# Editing a Nanobody Against a Bacterial GIY-YIG Nuclease Family Protein

Target, a bacterial GIY-YIG nuclease family protein: MLEPDSAPTCRVYIVELDPAVLSERKFVNANPRYVPGKLCLYVGSTALTPAERFANHRRGHKANRFVTRYGIRLRPDFYRHYPPMGRLEAELTEREAALELRAEGFGVWFNV

Starting nanobody (both chains are numbered sequentially): EVQLVESGGGLVQAGGSLRLSCVASGITVSTAKLAWYRQPPGNERDWVATIGRDKEYYADSVKGRFTVSRDNAKNTLYLQMNSLEPEDTATYYCWDQFNDIWGQGTLVTVSS

Co-folded model of the target and the binder:
Amino acid sequence: MLEPDSAPTCRVYIVELDPAVLSERKFVNANPRYVPGKLCLYVGSTALTPAERFANHRRGHKANRFVTRYGIRLRPDFYRHYPPMGRLEAELTEREAALELRAEGFGVWFNV
Amino acid sequence: EVQLVESGGGLVQAGGSLRLSCVASGITVSTAKLAWYRQPPGNERDWVATIGRDKEYYADSVKGRFTVSRDNAKNTLYLQMNSLEPEDTATYYCWDQFNDIWGQGTLVTVSS
């Protein structure tokens, strides 16, 4: 019998990005439903605290380049309802959250 | 125009129950991502519960006592609050995550 792997050590988090990220062709191409004026966001998951992970992004350590260059702040209001979870569940939830937000017209990047 | 209007607050004795309503216009409650927050006197807003399409999430402090739900025919979000404690005293707000719109709040006072 496999235990879920699965001490619930991972958290989904969301970073607000400067709308200057809309100058990035890769970002725009990933967001064909973007509605002007909606927030631009990055969705990730981490075994660190979101604050520690965001700090690592800002210093360029194992970082996503959109977060390094355009990350403004964490948006706990968008993610605090997600409980801690196992790593696989966190990755699936990250994707689901990102796609949900894209469908509502937000500009979103997530870890693929 | 999206608008959220809370009601149902009032004075209740500890151990009692109260149901709050949040009537929405300009959105369809059945497909929205909606939350309840509360602001105790002199304190910051605290998250209480979130309802999405398929899942509900609760803060640990209210789990088992509060239930979030919606009535699609009335386009209304509810918060059923049971086993109320003085620590539940706060102004309660509903929030639409996708549009970043808040209601104006309804005051709940729980007396000992």
């Amino acid at each position: 019998m496999l235990e879920p792997d699965s001490a619930p050590t991972c958290r989904v988090y969301i970073v607000e990005l400067d709308p200057a990220v809309l100058s990035e062709r890769k970002f725009v191409n990933a967001n064909p439903r973007y509605v002007p004026g909606k927030l631009c966001l990055y969705v990730g998951s981490t075994a660190l605290t979101p604050a520690e992970r965001f700090a690592n992004h800002r210093r360029g350590h194992k970082a996503n380049r959109f977060v390094t260059r355009y990350g403004i702040r964490l948006r706990p209001d968008f993610y605090r309802h997600y409980p801690p979870m196992g790593r696989l569940e966190a990755e699936l939830t990250e994707r689901e959250a990102a796609l949900e937000l894209r469908a509502e017209g937000f500009g979103v990047w997530f870890n693929v | 125009e999206v608008q959220l209007v809370e009601s149902g607050g009032g004075l209740v004795q500890a151990g009692g129950s109260l149901r709050l309503s949040c009537v929405a216009s300009g959105i369809t409650v059945s497909t929205a991502k909606l939350a309840w927050y509360r602001q105790p006197p002199g304190n910051e807003r605290d998250w209480v519960a979130t309802i999405g399409r398929d899942k509900e999430y609760y803060a640990d402090s209210v789990k088992g006592r509060f239930t979030v739900s919606r009535d699609n025919a009335k386009n209304t979000l509810y918060l059923q609050m049971n086993s109320l404690e003085p620590e539940d005293t706060a102004t309660y707000y509903c929030w639409d995550q996708f549009n970043d719109i808040w209601g104006q709040g309804t005051l709940v006072t729980v007396s000992s």

All structures and binding outcomes here are computed predictions, and none has been tested by experiment.

## 1. Thr50Val

The edit Thr50Val produces a large predicted loss relative to the starting design, which remains the reference. The binder's Thr50, in CDR2, rests against the target's His81. Valine has nearly the same shape but a methyl in place of the hydroxyl, and the variant has no reliable modelled complex. The hydroxyl may matter, although the contacts do not show why.

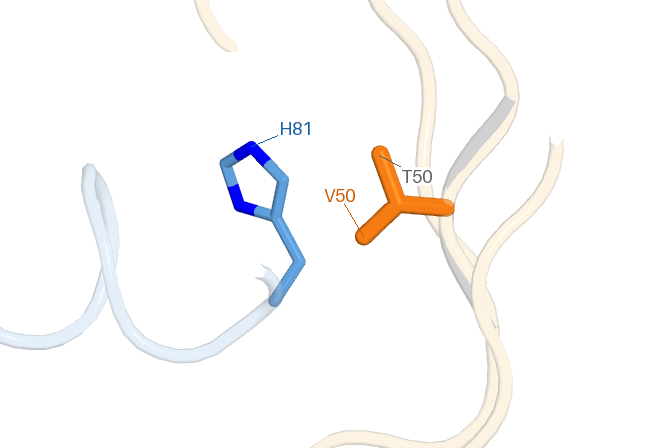
Thr50Val laid onto the reference pose beside His81, with the old side chain gray, the new one orange and target residues blue. Here and below, any dashes link polar atoms that lie close in one sampled model; the text follows the consensus of the predictions, so the two can differ.

## 2. Phe98Lys

Phe98Lys, in CDR3, is predicted to boost binding and becomes the reference. Phenylalanine lies against the target's Glu100, Leu101 and Glu104. Lysine retains only Glu104 among these, while keeping a backbone hydrogen bond to the target's Lys38.

Elsewhere, binder Gln97 gains a hydrogen bond to target Glu100 and contact with Leu101, and binder Tyr37 bonds to the backbone of target Asp77. Binder Tyr57 loses touch with target Tyr82. The new bonds, and perhaps a positive charge near the glutamates, may outweigh the lost packing.

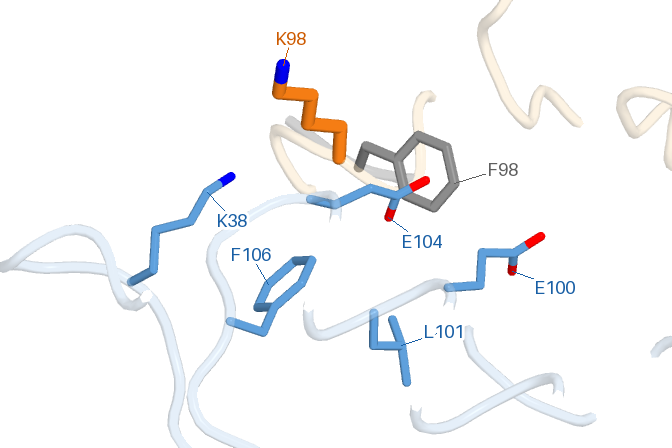
Phe98Lys with target Lys38, Glu100, Leu101, Glu104 and Phe106.

## 3. Gln97Tyr

With Gln97Tyr, the modelled interaction gets much weaker, and the reference stands. This CDR3 glutamine touches the target's Phe78 and Leu101 and hydrogen-bonds to its Glu100 and Glu104. A rigid aromatic side chain probably cannot reproduce the amide's bonds in this version of the loop, and no dependable pose emerges.

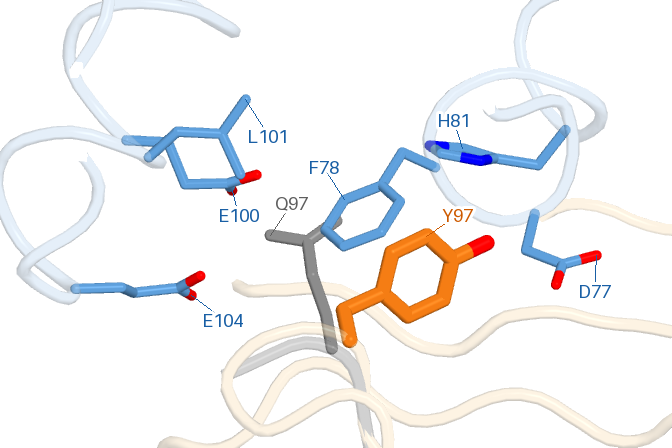
Gln97Tyr placed on the reference pose, among target Asp77, Phe78, His81, Glu100, Leu101 and Glu104.

## 4. Tyr57Trp

Tyr57Trp gives a predicted gain and joins Lys98 in the reference. The CDR2 tyrosine contacts the target's His81 and Pro83, whereas tryptophan contacts only His81. Its broader ring may cover the histidine better, but the contacts alone do not account for the improvement.

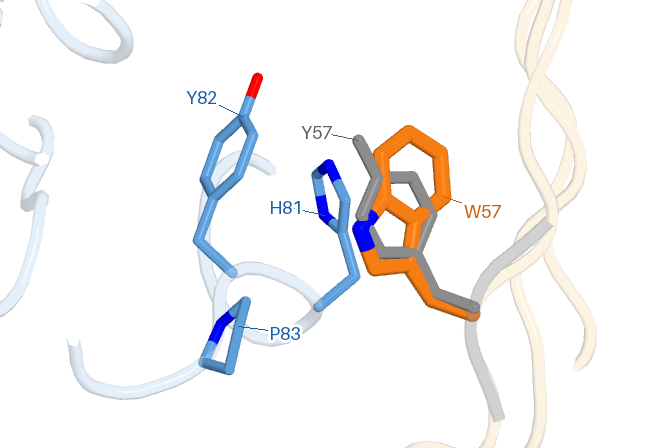
Tyr57Trp beside target His81, Tyr82 and Pro83.

## 5. Gln97Tyr

Gln97Tyr, now made alongside Trp57, is predicted to diminish binding sharply and is set aside. The binder's glutamine still bonds to the target's Glu100 and Glu104, and its replacement again leaves the complex uncertain. The change in CDR2 does not make up for this substitution in CDR3.

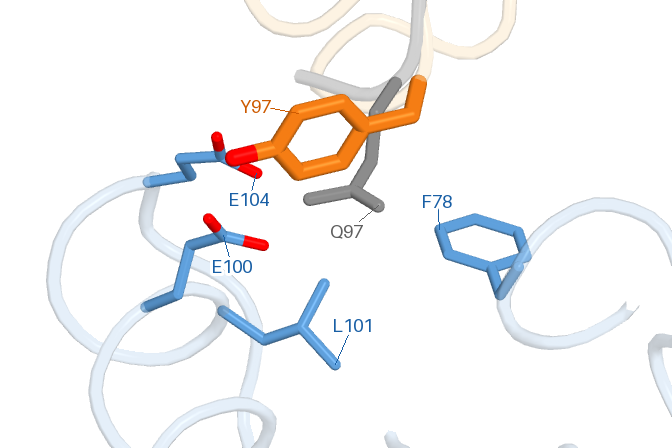
Gln97Tyr overlaid on the reference pose, with target Phe78, Glu100, Leu101 and Glu104.

## 6. Lys33Asp, Trp57Tyr and Lys98Leu

Together, Lys33Asp, Trp57Tyr and Lys98Leu bring a large predicted loss, and none is kept. The binder's Lys33, in CDR1, hydrogen-bonds to the target's His81 and Tyr82 and forms a salt bridge with its Glu100. Aspartate reverses that charge. The other edits undo the previous gain at position 57 and remove the positive charge beside target Glu104. The variant cannot be placed confidently, and this trial does not separate the three effects.

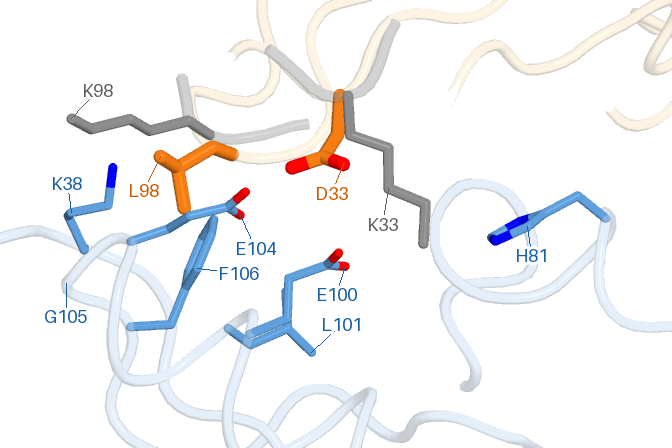
Lys33Asp and Lys98Leu laid onto the reference pose, with target residues including His81, Glu100 and Glu104.

## 7. Thr50Gly

Thr50Gly makes the modelled interaction far weaker, so threonine stays. Glycine removes the side chain that meets the target's His81 and adds backbone flexibility, and no trustworthy pose results. Since valine also fares poorly, the position seems to need more than bulk, possibly threonine's combination of branched shape and hydroxyl.

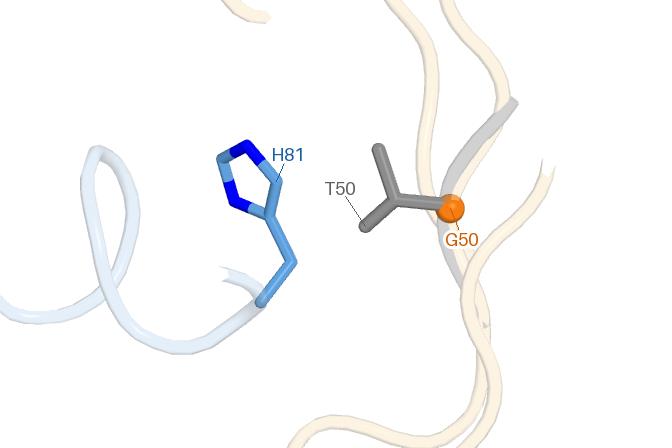
Thr50Gly superimposed on the reference pose next to target His81.

## 8. Lys33Ile, Lys98Gly and Asp100Tyr

The combination of Lys33Ile, Lys98Gly and Asp100Tyr is predicted to diminish binding greatly, leaving the reference unchanged. Isoleucine cannot make Lys33's polar bonds, and glycine has no side chain to reach the target's Glu104. The binder's Asp100, in CDR3, forms a salt bridge with the target's Arg75 and touches its Phe78; tyrosine removes that charge pairing. Any of these changes could contribute to the lack of a credible complex.

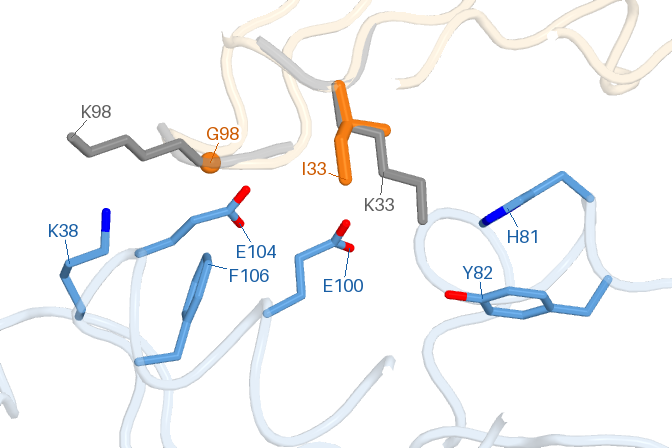
Lys33Ile and Lys98Gly placed on the reference pose, with target Lys38, His81, Tyr82, Glu100, Glu104 and Phe106.

## 9. Gln97Tyr, Lys98Phe and Asn99Leu

Gln97Tyr, Lys98Phe and Asn99Leu together yield a predicted gain, and all three enter the reference. Binder Tyr97 gives up glutamine's bonds to the target glutamates. Instead it hydrogen-bonds to the backbone of target Phe78 and lies against Phe78 and His81. The restored Phe98 spreads across the target's helical Glu100, Leu101 and Glu104 and reaches Phe106. Binder Leu99, like the asparagine before it, only grazes target Lys38.

Binder Trp57 also picks up target Tyr82. Lost are the bond from binder Tyr37 to target Asp77, a salt bridge from binder Asp46 to target Arg80, and contact between binder Trp95 and target Phe78.

CDR3 appears to trade polar bonds for aromatic packing. Tyr97 alone brings large predicted losses, so its value evidently depends on its neighbours, although no single edit can take the credit.

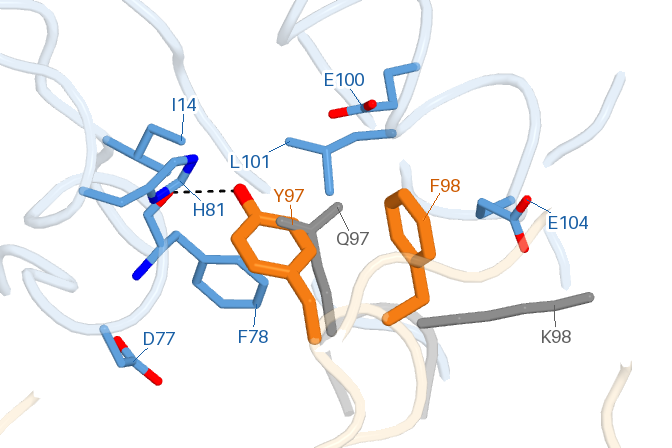
Gln97Tyr and Lys98Phe with target Ile14, Asp77, Phe78, His81, Glu100, Leu101 and Glu104.

## 10. Phe98Arg

A large predicted loss follows Phe98Arg, and the reference is retained. Arginine might seem suited to the target's Glu100 and Glu104, but it removes the ring that also covers Leu101 and Phe106, and the pose becomes unreliable. Lysine's earlier gain came alongside binder Gln97 and its new contacts. With tyrosine there, packing at position 98 may matter more than charge.

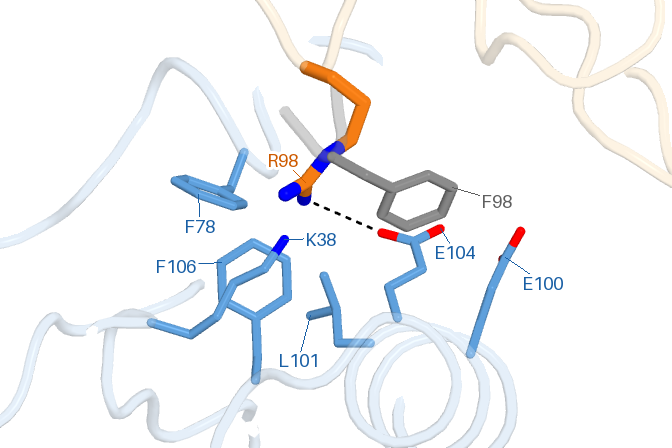
Phe98Arg with target Lys38, Phe78, Glu100, Leu101, Glu104 and Phe106.

## 11. Trp57Ser, Trp95Tyr and Phe98Asn

Under Trp57Ser, Trp95Tyr and Phe98Asn, the modelled interaction gets considerably weaker, and all three are discarded. Serine removes the ring lying against the target's His81 and Tyr82. Tyrosine shrinks the CDR3 side chain at target Asp77, and asparagine offers little surface to target Leu101 and Phe106. Reduced packing plausibly explains the absence of a convincing complex, but each edit's share is unknown.

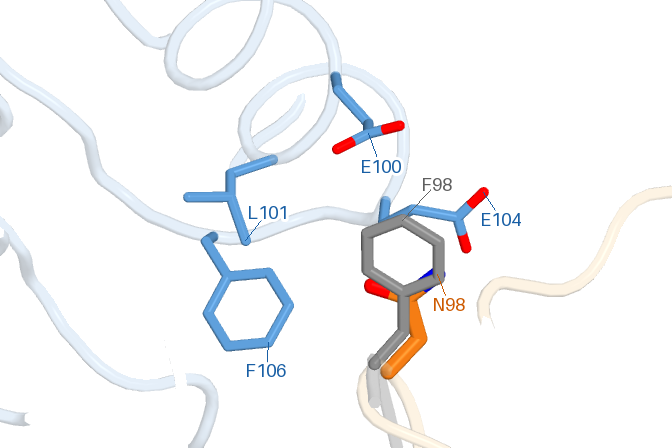
Phe98Asn overlaid on the reference pose, with target Glu100, Leu101, Glu104 and Phe106.

## 12. Phe98Trp

Phe98Trp is predicted to diminish binding substantially and is not adopted. The variant still has a modelled pose: tryptophan touches the target's Glu100, Leu101 and Glu104, and its backbone bonds to target Lys38. Contact with target Phe106 disappears, however. The larger ring may fit less well, though this modest difference does not fully explain so large a loss.

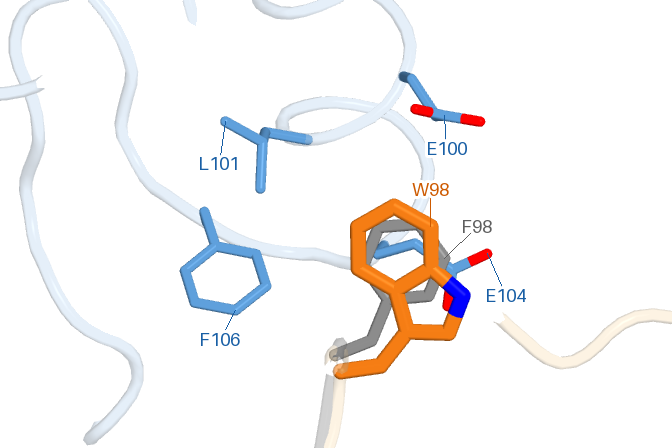
Phe98Trp against target Glu100, Leu101, Glu104 and Phe106.

## 13. Tyr97Asn

For Tyr97Asn, the result is a large predicted loss, so tyrosine remains. Asparagine can form hydrogen bonds, but it is probably too short to reach the target's Phe78 backbone and has no ring to set against Phe78 and His81. It is also shorter than the glutamine that served in the earlier loop. No well-defined complex is obtained.

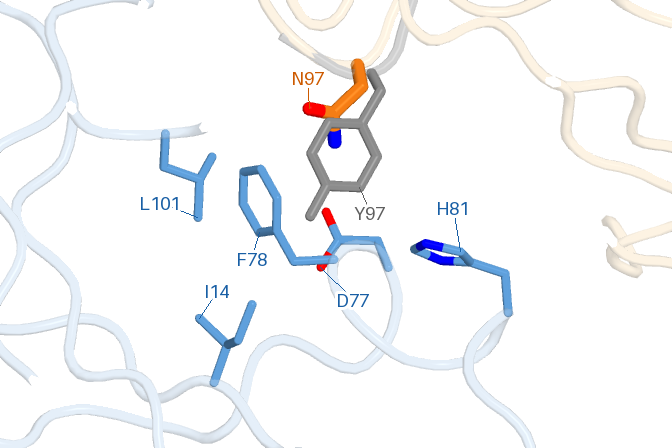
Tyr97Asn laid onto the reference pose, with target Ile14, Asp77, Phe78, His81 and Leu101.

## 14. Lys33Asp

Made alone, Lys33Asp leaves the modelled interaction much weaker and is dropped. Lysine's long side chain lies along the target's His81, bonds to His81 and Tyr82, and pairs with Glu100. Aspartate lacks that reach and would probably repel the glutamate. Unlike the earlier combinations, this trial shows that changing position 33 can by itself make the pose uncertain.

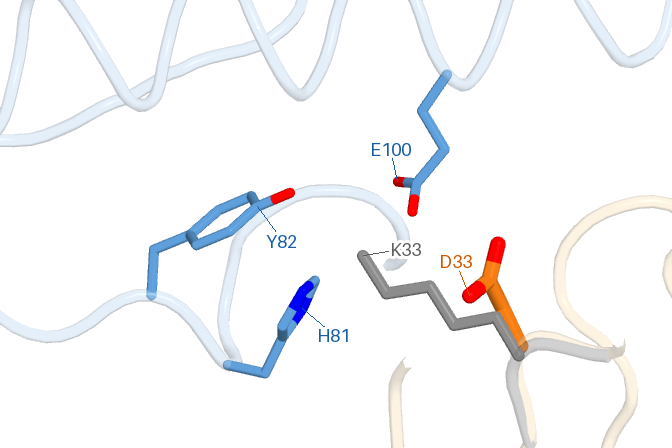
Lys33Asp placed on the reference pose near target His81, Tyr82 and Glu100.

## 15. Tyr97Asp

Tyr97Asp is predicted to diminish binding severely, and the reference holds. Like asparagine, aspartate removes the ring and hydroxyl that suit the target's Phe78 and His81. It also brings negative charge near target Asp77, and no secure pose is found. Because neutral asparagine also fares poorly, lost reach and packing may be explanation enough.

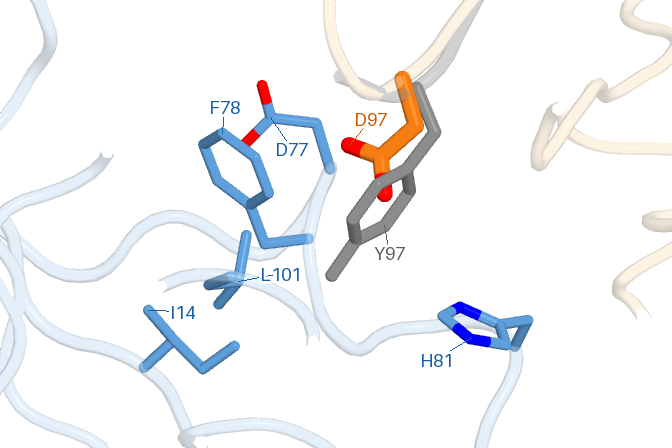
Tyr97Asp superimposed on the reference pose, with target Ile14, Asp77, Phe78, His81 and Leu101.

## 16. Phe98Val

Phe98Val causes a steep predicted loss and is not carried forward. Valine is hydrophobic, but its short, branched side chain is unlikely to span the target surface from Glu100 to Phe106. Its placement is unreliable, suggesting that nonpolar character alone is insufficient here.

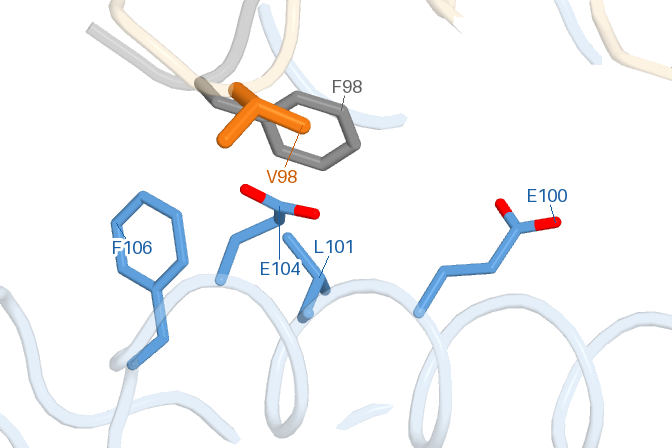
Phe98Val beside target Glu100, Leu101, Glu104 and Phe106.

## 17. Phe98Asn

With Phe98Asn alone, the modelled interaction gets far weaker, and phenylalanine stays. A small polar amide is a poor substitute for a ring against the target's Leu101 and Phe106, and no dependable complex emerges. Together with arginine, tryptophan and valine, this result suggests that the current loop needs phenylalanine's particular size and shape.

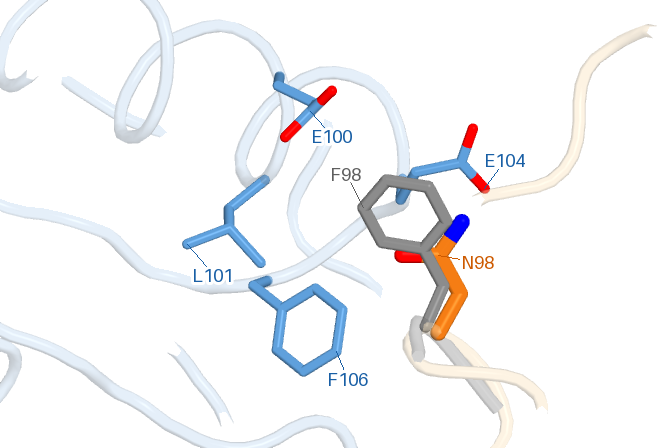
Phe98Asn overlaid on the reference pose, with target Glu100, Leu101, Glu104 and Phe106.

## What the Predictions Favor

The best design comes from trial 9 and differs from the start by Tyr57Trp, Gln97Tyr and Asn99Leu. It has a confidently modelled interface and a large overall predicted gain.

Final nanobody: EVQLVESGGGLVQAGGSLRLSCVASGITVSTAKLAWYRQPPGNERDWVATIGRDKEWYADSVKGRFTVSRDNAKNTLYLQMNSLEPEDTATYYCWDYFLDIWGQGTLVTVSS

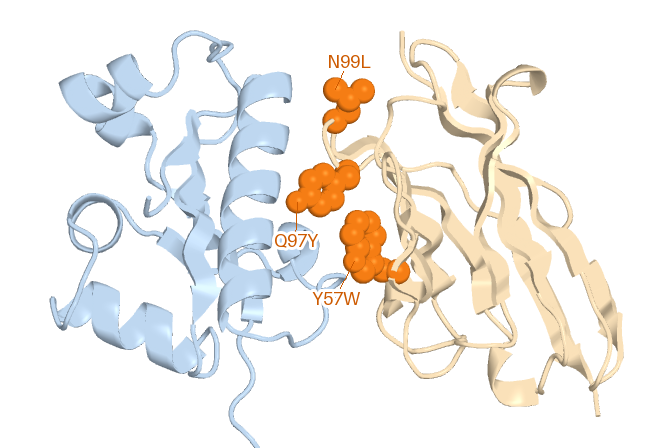
The final complex, with the target pale blue, the binder pale orange and the side chains that differ from the start as orange spheres.

The predictions favor a binder that surrounds the target's Arg80–Tyr82 loop, especially His81. Binder Lys33 supplies a long, positive hydrogen-bond donor that also pairs with target Glu100. Position 50 prefers threonine to valine or glycine, and position 57 prefers tryptophan to tyrosine. Framework residues Tyr37 and Trp47 meet target Arg80, while Trp95 rests on target Asp77; none of these three is tested individually.

In CDR3, the favored arrangement sets Tyr97 against target Phe78 and His81, with Phe98 spanning target Glu100, Leu101, Glu104 and Phe106. Binder Leu99 accompanies them but has little direct contact. These positions are best chosen together, since Lys98 is favored beside Gln97, whereas Tyr97 gives a predicted gain only in the company of Phe98 and Leu99.

In this final arrangement, the predictions argue against negative charge at binder position 33, short polar side chains at 97, and smaller, bulkier or arginine replacements for Phe98.